# Tuning a minibinder against a Hamiltosporidium MAGE domain-containing protein

A tyrosine on one of the target's helices marks this site. It offers a binder both a ring to lean on and a hydrogen-bonding partner, amid a largely hydrophobic surface. The target is a MAGE domain-containing protein from Hamiltosporidium, and our sequence may cover just one domain.

Target sequence: MSAENILAGNVLRLIIDNHSRDTCTSKKDIKHMFKISTNDLISTLNNIENKLNNICMKLVGIYKDFPTEDLNLAEKFFIVKNISDKFNENLQNNSESSKFTNKNENKIHTENNNWNQNNSESNKFTNKNENKIHTEDNNWNQNNKICDSNNNERNDNINNQYNKDFEILVIILGVLYLEGGRCSYRRMVVVLKDTINFEKFISIFRKKGYLKVYKEDGEVMIEYGWRFHLEFPSFSIDEDMF

Starting binder, 64 residues: MRRRRRLARLFRQFERGFPDIKDFSFSTEIVELPDDGRRYERFTFTFRVDGETRTVPVEIPEDE

Computed backbone of the complex, before any changes:
Amino acid sequence: MSAENILAGNVLRLIIDNHSRDTCTSKKDIKHMFKISTNDLISTLNNIENKLNNICMKLVGIYKDFPTEDLNLAEKFFIVKNISDKFNENLQNNSESSKFTNKNENKIHTENNNWNQNNSESNKFTNKNENKIHTEDNNWNQNNKICDSNNNERNDNINNQYNKDFEILVIILGVLYLEGGRCSYRRMVVVLKDTINFEKFISIFRKKGYLKVYKEDGEVMIEYGWRFHLEFPSFSIDEDMF
Amino acid sequence: MRRRRRLARLFRQFERGFPDIKDFSFSTEIVELPDDGRRYERFTFTFRVDGETRTVPVEIPEDE
């Protein structure tokens, strides 16, 4: 295995580990951790993108909370499922690339959206560890660290919590759109007061990247976060207004 | 404004991004709430999770 492939594998593992925690991987951290130049990084990222495409996934760069295809411009990286590419199923079945590693790649992505697959079933894992999973919220969506959620009541509770959180998220994102894509925290609380306890969920969805929370002129403002722009890239309020 | 059509598009994207939540739809009506007499646009979000339908109303003041 070439040194370039070893480096790409190690960088990909970092990106996947951060992805499982709903965290982008910073370009600066990659360069620092692996001691590589920008040119070597771009070559490595292209290698990684080719590997991901073989399993119906896509490496996406993010610049100022928006996705970009320019890897030189990107500040950080994340992985998404390449849903619109149905022929990648053949590549995935073709196994020439997938043999060497990816038995998990799909599962990681699916698990992120699906949450729970492995821990509940004793599928190949892994329950190990995160037995404390139920303990916090790391399992409420994708990130259970253990996202699995296991079993019985604990597992069912985590699954129900995951579904309920996304039910809440969908409503918040819809209301945020109705408010013009940007809204003060106080107004969100008022608009949602009898329907959703926004105060409870703002931290969760900010941490997941769906909401961006910032202060402007003494006011706390909410708008769509980087993960919304990445997961729903065809949605643009300004371009679709006309 | 064409906010309603774009909200419907957003909800269709949600079905692809959140596969456990299906059949997104919404309706709107203008309502006057009894307590304050003001007019609101009520958006009622409807979707299905685990075979059960959820219906969630949200009232936004009509004056924007």

Nothing here is measured: the structures are predicted, and each effect comes from comparing modelled interfaces.

That tyrosine is Y177. The binder's first helix runs past it and L178 to reach the target's F228, F232 and F235. The following loop covers target residues N163, F166, E167, L169 and V170, while two binder strands lie over E167, I171, V175, L178 and T195. Each trial makes one change to the parent sequence, meaning the best design so far.

## D50T

The first trial puts threonine at binder D50, a loop residue with no lasting contact with the target. The predicted effect is negative, and D50 stays. The variant has no reliable placement on the target, so contacts cannot explain the loss. Aspartate often stabilizes turns and may do so here.

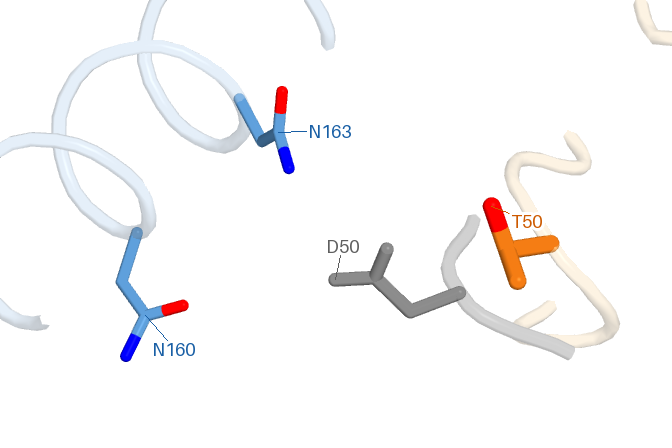
D50T is overlaid on the parent's pose near N160 and N163, with the old side chain gray, the new one orange and target residues blue. In every panel, a dashed line is a polar contact in that particular model; the text counts only contacts that most of the models share.

## I21Y

Binder I21, in the loop after the first helix, rests against the target's F166 and E167. With tyrosine there, the design ranks lower and is set aside. No convincing binding mode emerges. The spot may be fitted to isoleucine's shape, which a long ring with a polar tip would not reproduce.

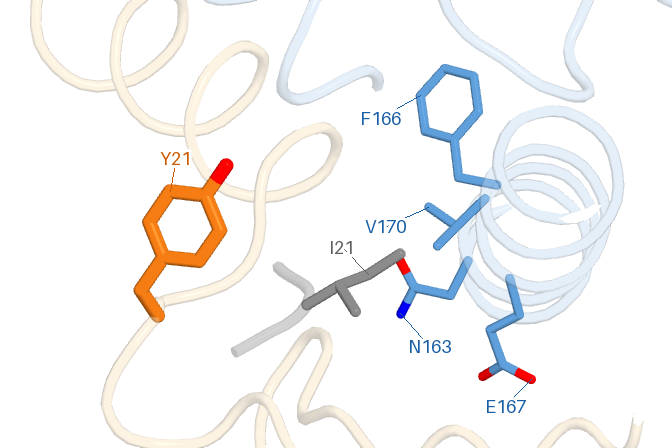
I21Y is superposed on the parent's pose beside target N163, F166, E167 and V170.

## F24L

Further along that loop, binder F24 leans on the target's V170. Replacing it with leucine is predicted to be strongly advantageous, and this becomes the parent sequence. L24 keeps the V170 contact while the binder repositions. Since the partner is the same, my inference is that the smaller, more flexible side chain lets the loop seat more comfortably.

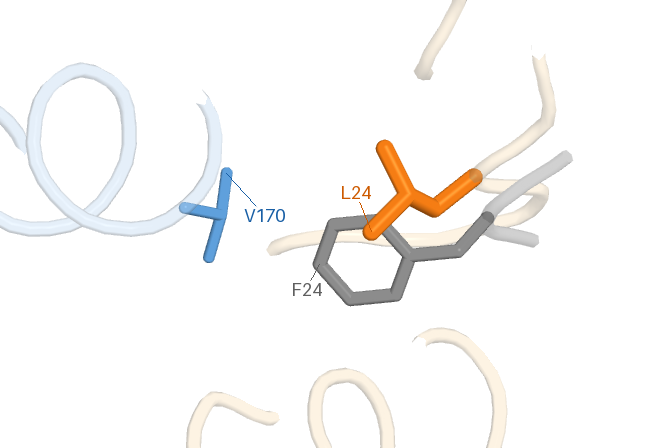
F24L is shown with target V170.

## V49H

Binder V49, on the second strand, only grazes the target's E167. Histidine in its place ranks much lower and is dropped. Yet H49 hydrogen-bonds to E167 and lies against both it and N163, in a shifted pose. Those gains do not explain the result. Losing valine's preference for strands, or moving the binder, may cost more than they return.

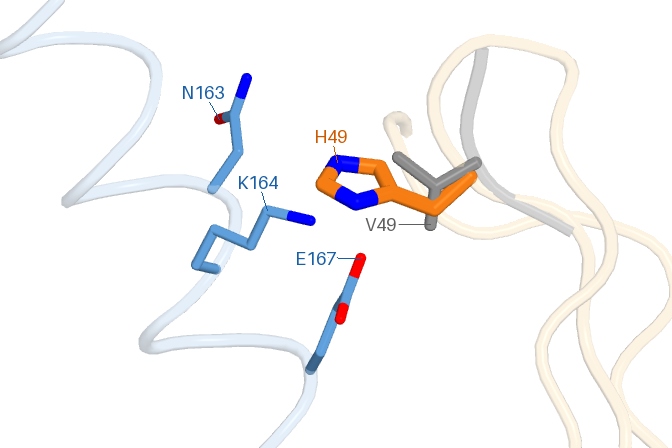
V49H appears with target N163, K164 and E167, the old binder overlaid on the new pose.

## F14V

Binder F14 projects from the first helix into the target's V170, L173 and F232. This trial shortens it to valine. The predicted effect is strongly negative, so phenylalanine remains. The model cannot place the variant with any assurance. Valine probably fails to fill this hydrophobic patch as the ring does, and it also suits a helix less well.

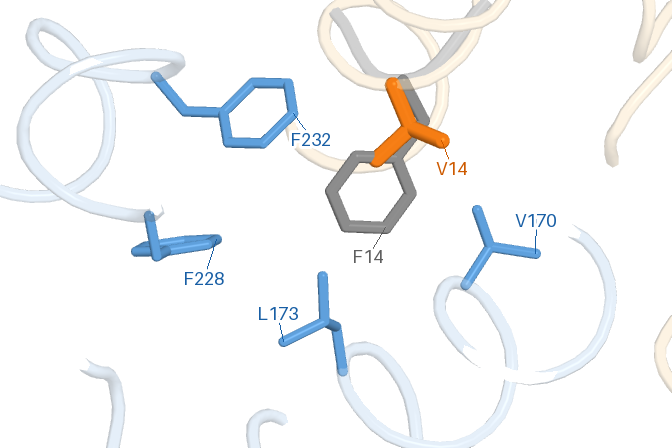
V14 from F14V is placed on the parent's pose among target V170, L173, F228 and F232.

## L7Y

On the same helix, binder L7 sits against the target's Y177 and L178. Tyrosine here is predicted to be highly damaging, and the parent sequence stands. With no dependable pose to inspect, the reason is a guess: the hydroxyl may end up against a nonpolar surface without a hydrogen-bonding partner.

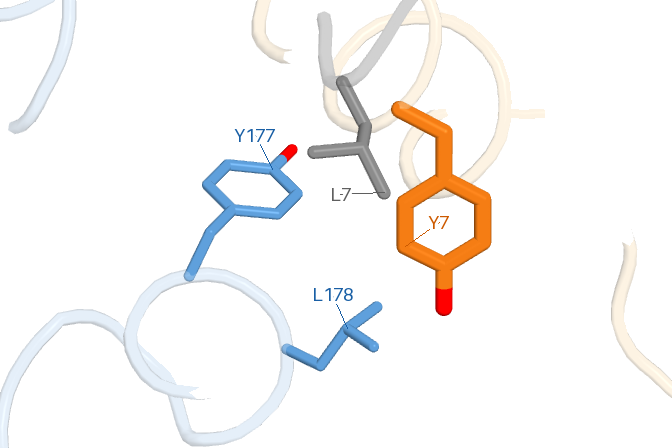
L7Y is laid over the parent's pose next to target Y177 and L178.

## I21V

In the current parent sequence, binder I21 touches the target's E167 and V170. Valine trims it by one carbon. The variant ranks lower and is not kept. V21 still meets E167 but loses V170, and the binder moves, bringing its L7 against target G174. With both tyrosine and valine falling short, isoleucine seems to supply the reach this position needs without excess bulk.

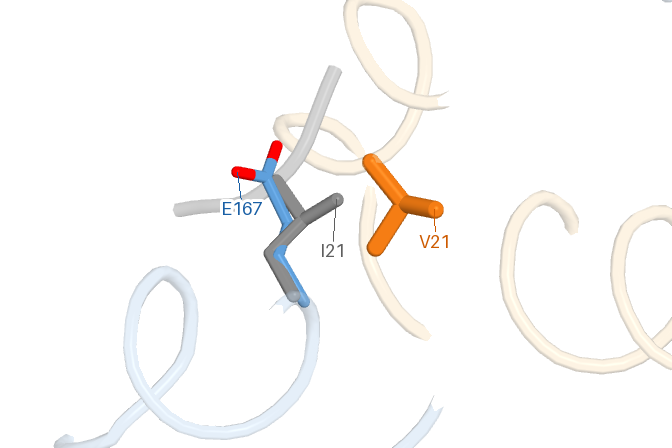
I21V is drawn with target E167, the old binder superposed on the new pose.

## R3F

Near the start of the first helix, binder R3 lies along the target's Y177 and L178. Changing it to phenylalanine has a large negative predicted effect, and arginine is retained. The variant's position on the target is uncertain. Arginine combines a flexible nonpolar stem with a charged, hydrogen-bonding tip, and a purely hydrophobic replacement may be unable to do both jobs.

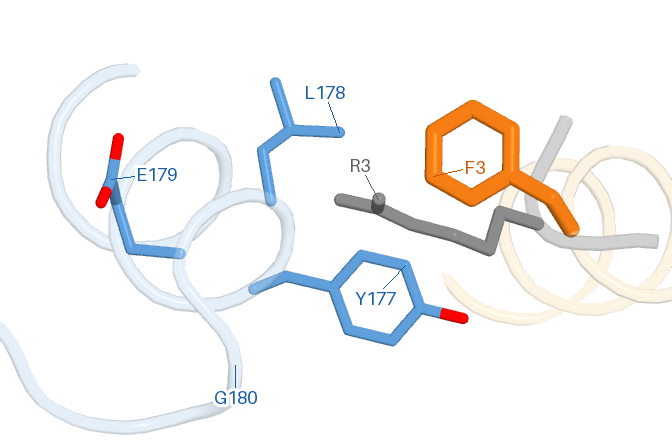
R3F is shown beside target Y177, L178, E179 and G180.

## F14Y

This trial adds a hydroxyl to binder F14, whose ring contacts the target's V170, L173 and F232. The design ranks far lower and is discarded. As with valine, no trustworthy pose results. Together the two variants suggest a snug, nonpolar site that needs the full ring but cannot accommodate a polar extension.

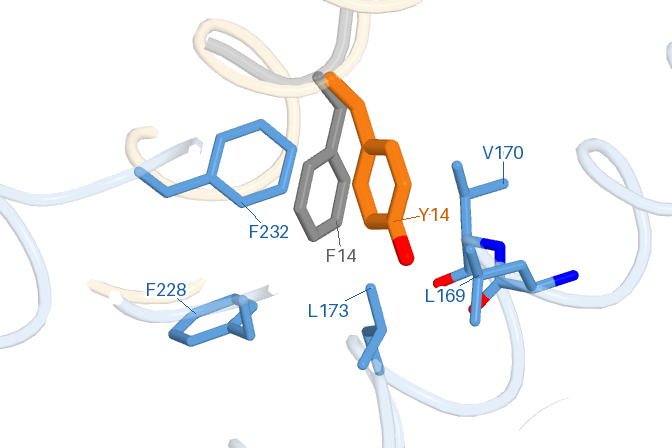
F14Y is overlaid on the parent's pose amid target L169, V170, L173, F228 and F232.

## D20N

Binder D20, in the loop, hydrogen-bonds to the target's N163. Asparagine, of similar shape but uncharged, is predicted to be damaging, so D20 stays. The pose changes, the hydrogen bond disappears, and N20 merely brushes N163. The carboxylate is probably the better acceptor for the target's amide.

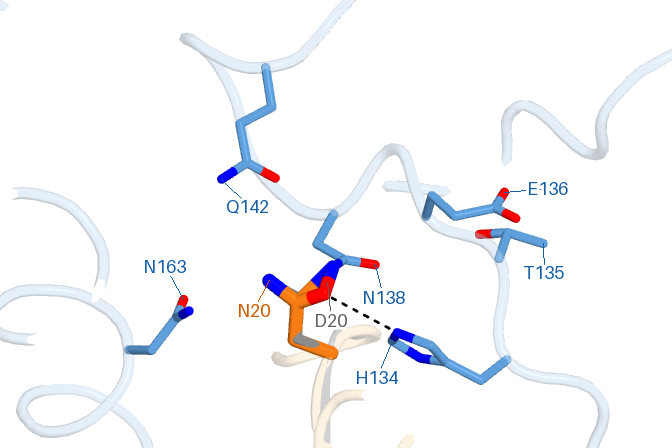
D20N is shown with target H134, T135, E136, N138, Q142 and N163, the old binder laid over the new pose.

## L10Y

Binder L10, on the first helix, nestles against the target's F228 and F235. With tyrosine substituted, the predicted effect is sharply negative and the change is rejected. The model finds no well-defined complex. Aromatic neighbors do not guarantee room for another ring, and either the bulk or the hydroxyl could be responsible.

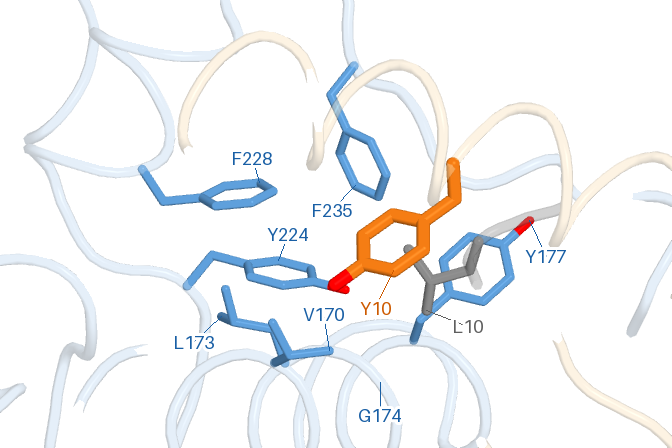
L10Y is drawn among target V170, L173, G174, Y177, Y224, F228 and F235.

## F45L

From the second strand, binder F45 covers the target's I171, G174 and L178. The leucine variant ranks well below the parent sequence, which is unchanged, and it lacks a credible pose. Glycine leaves a hollow on a helix surface, and a broad ring probably spans this one better than leucine can. The swap that helps at position 24 does not transfer.

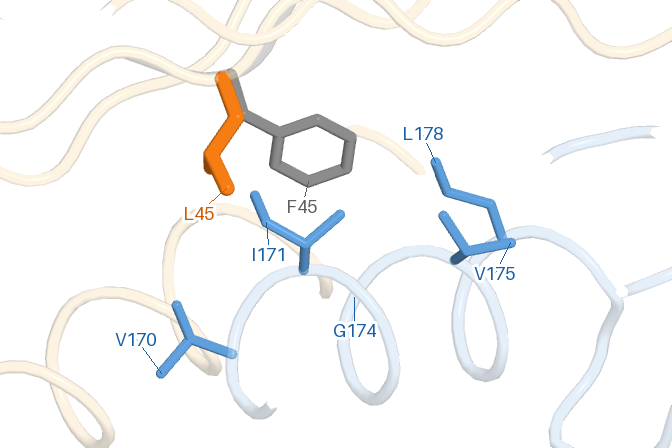
F45L is superposed on the parent's pose with target V170, I171, G174, V175 and L178.

## G17H

Binder G17, at the end of the first helix, has no persistent target contact. Introducing histidine has a positive predicted effect and gives a new parent sequence. In an adjusted pose, H17 hydrogen-bonds to the target's Y210 and E231 and rests on E231 and F232. A ring with polar nitrogens seems well matched to this mixed aromatic and polar edge, which glycine leaves unused.

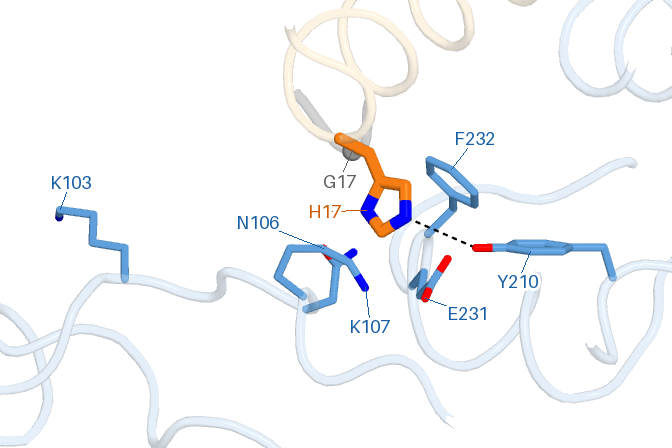
G17H appears with target K103, N106, K107, Y210, E231 and F232.

## Q13E

One helical turn earlier, binder Q13 leans against the target's F232. Glutamate is predicted to be tolerated, with no clear gain, so glutamine stays. E13 touches F232 and F235, and binder R9 also reaches F235. The contact presumably relies on the side-chain stem that glutamine and glutamate share, making the charge less important.

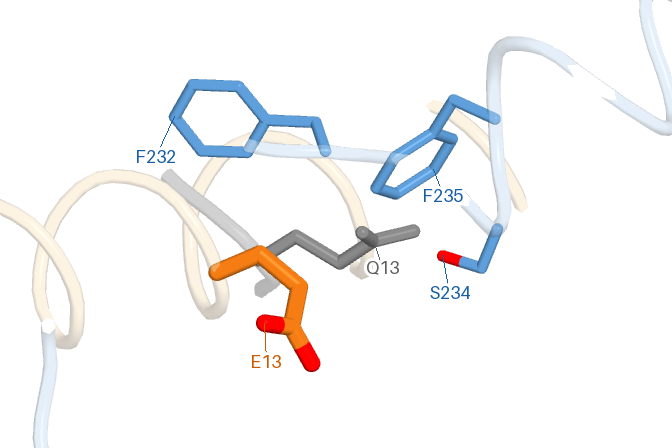
Q13E is shown against target F232, S234 and F235.

## R9K

Binder R9, also on the first helix, makes no consistent contact in the parent sequence. With lysine the design ranks about level, and arginine is kept. The binder shifts, but K9 finds no regular partner either. A neutral result is plausible when one positive side chain replaces another at the margin of an interface.

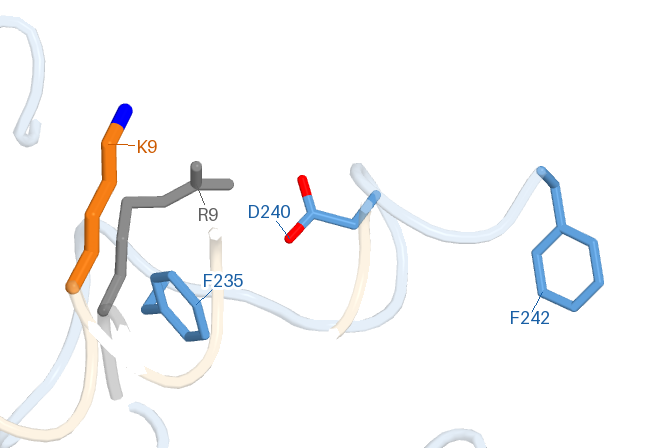
R9K is drawn near target F235, D240 and F242.

## R3L

Binder R3 now contacts the target's Y177 and L178, and has a backbone hydrogen bond with Y177. The predicted effect of leucine is negative, so it is not adopted. In the altered pose, L3 touches Y177 alone, and the hydrogen bond is gone. Neither hydrophobic replacement matches arginine, which suggests that its length or polar character matters.

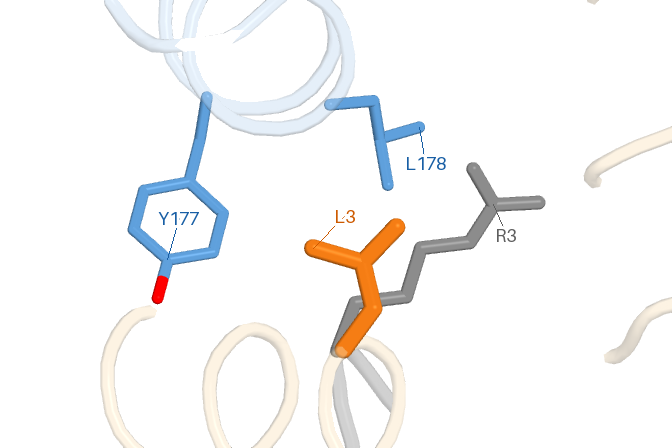
R3L is shown with target Y177 and L178, the old binder overlaid on the new pose.

## L7F

Binder L7 still rests on the target's Y177 and L178, and this trial makes it phenylalanine. The design ranks higher and becomes the parent sequence. F7 keeps both partners and adds G174. As the binder resettles, its L10 gains Y177, Q13 gains F235, and D23 forms a backbone hydrogen bond with E167. Meanwhile binder R3 loses Y177 and F45 loses V175.

The ring probably fills the hollow over G174. That points to the hydroxyl as tyrosine's problem at this position, although L7Y is tested on a parent without H17, so the comparison is imperfect.

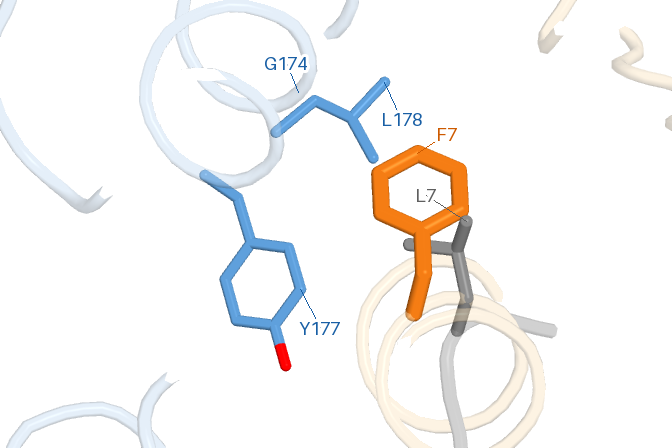
L7F is drawn with target G174, Y177 and L178, the old binder superposed on the new pose.

## What this target wants from a binder

The best design carries F24L, G17H and L7F. It ranks far above the starting binder, and its interface is modelled with confidence.

Final sequence: MRRRRRFARLFRQFERHFPDIKDLSFSTEIVELPDDGRRYERFTFTFRVDGETRTVPVEIPEDE

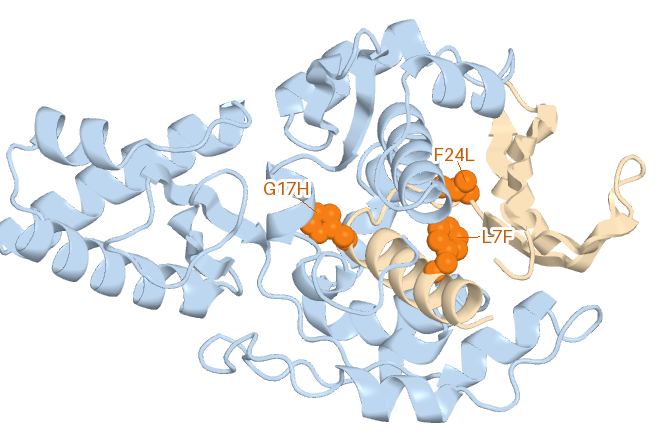
The final complex has the target in pale blue, the binder in pale orange and the side chains that differ from the start as orange spheres.

The predictions favor a closely fitted hydrophobic core. Binder positions 7 and 45 want phenylalanine over the target's G174 and L178, and position 14 wants it against V170, L173, F228 and F232. Aliphatic side chains do best among those tried at binder positions 10, 21 and 24: leucine against Y177 and F235, isoleucine against F166, E167 and V170, and leucine against E167, V170 and I171. Binder F18, F43 and F47 extend this core but are untested.

Around the rim, the models prefer histidine at binder position 17, by the target's E231 and F232, and arginine at 3, by L178. They also favor keeping D20, V49 and D50. Binder R6, also untested, hydrogen-bonds to Y177 and forms a salt bridge with target D240. Positions 9 and 13 accept the conservative changes tried.

The predictions argue against tyrosine at binder positions 7, 10, 14 and 21, against shrinking 14, 21 or 45, and against hydrophobic replacements at 3. A new hydrogen bond is no guarantee of progress: histidine makes such bonds at both 17 and 49, yet is predicted to help only at 17.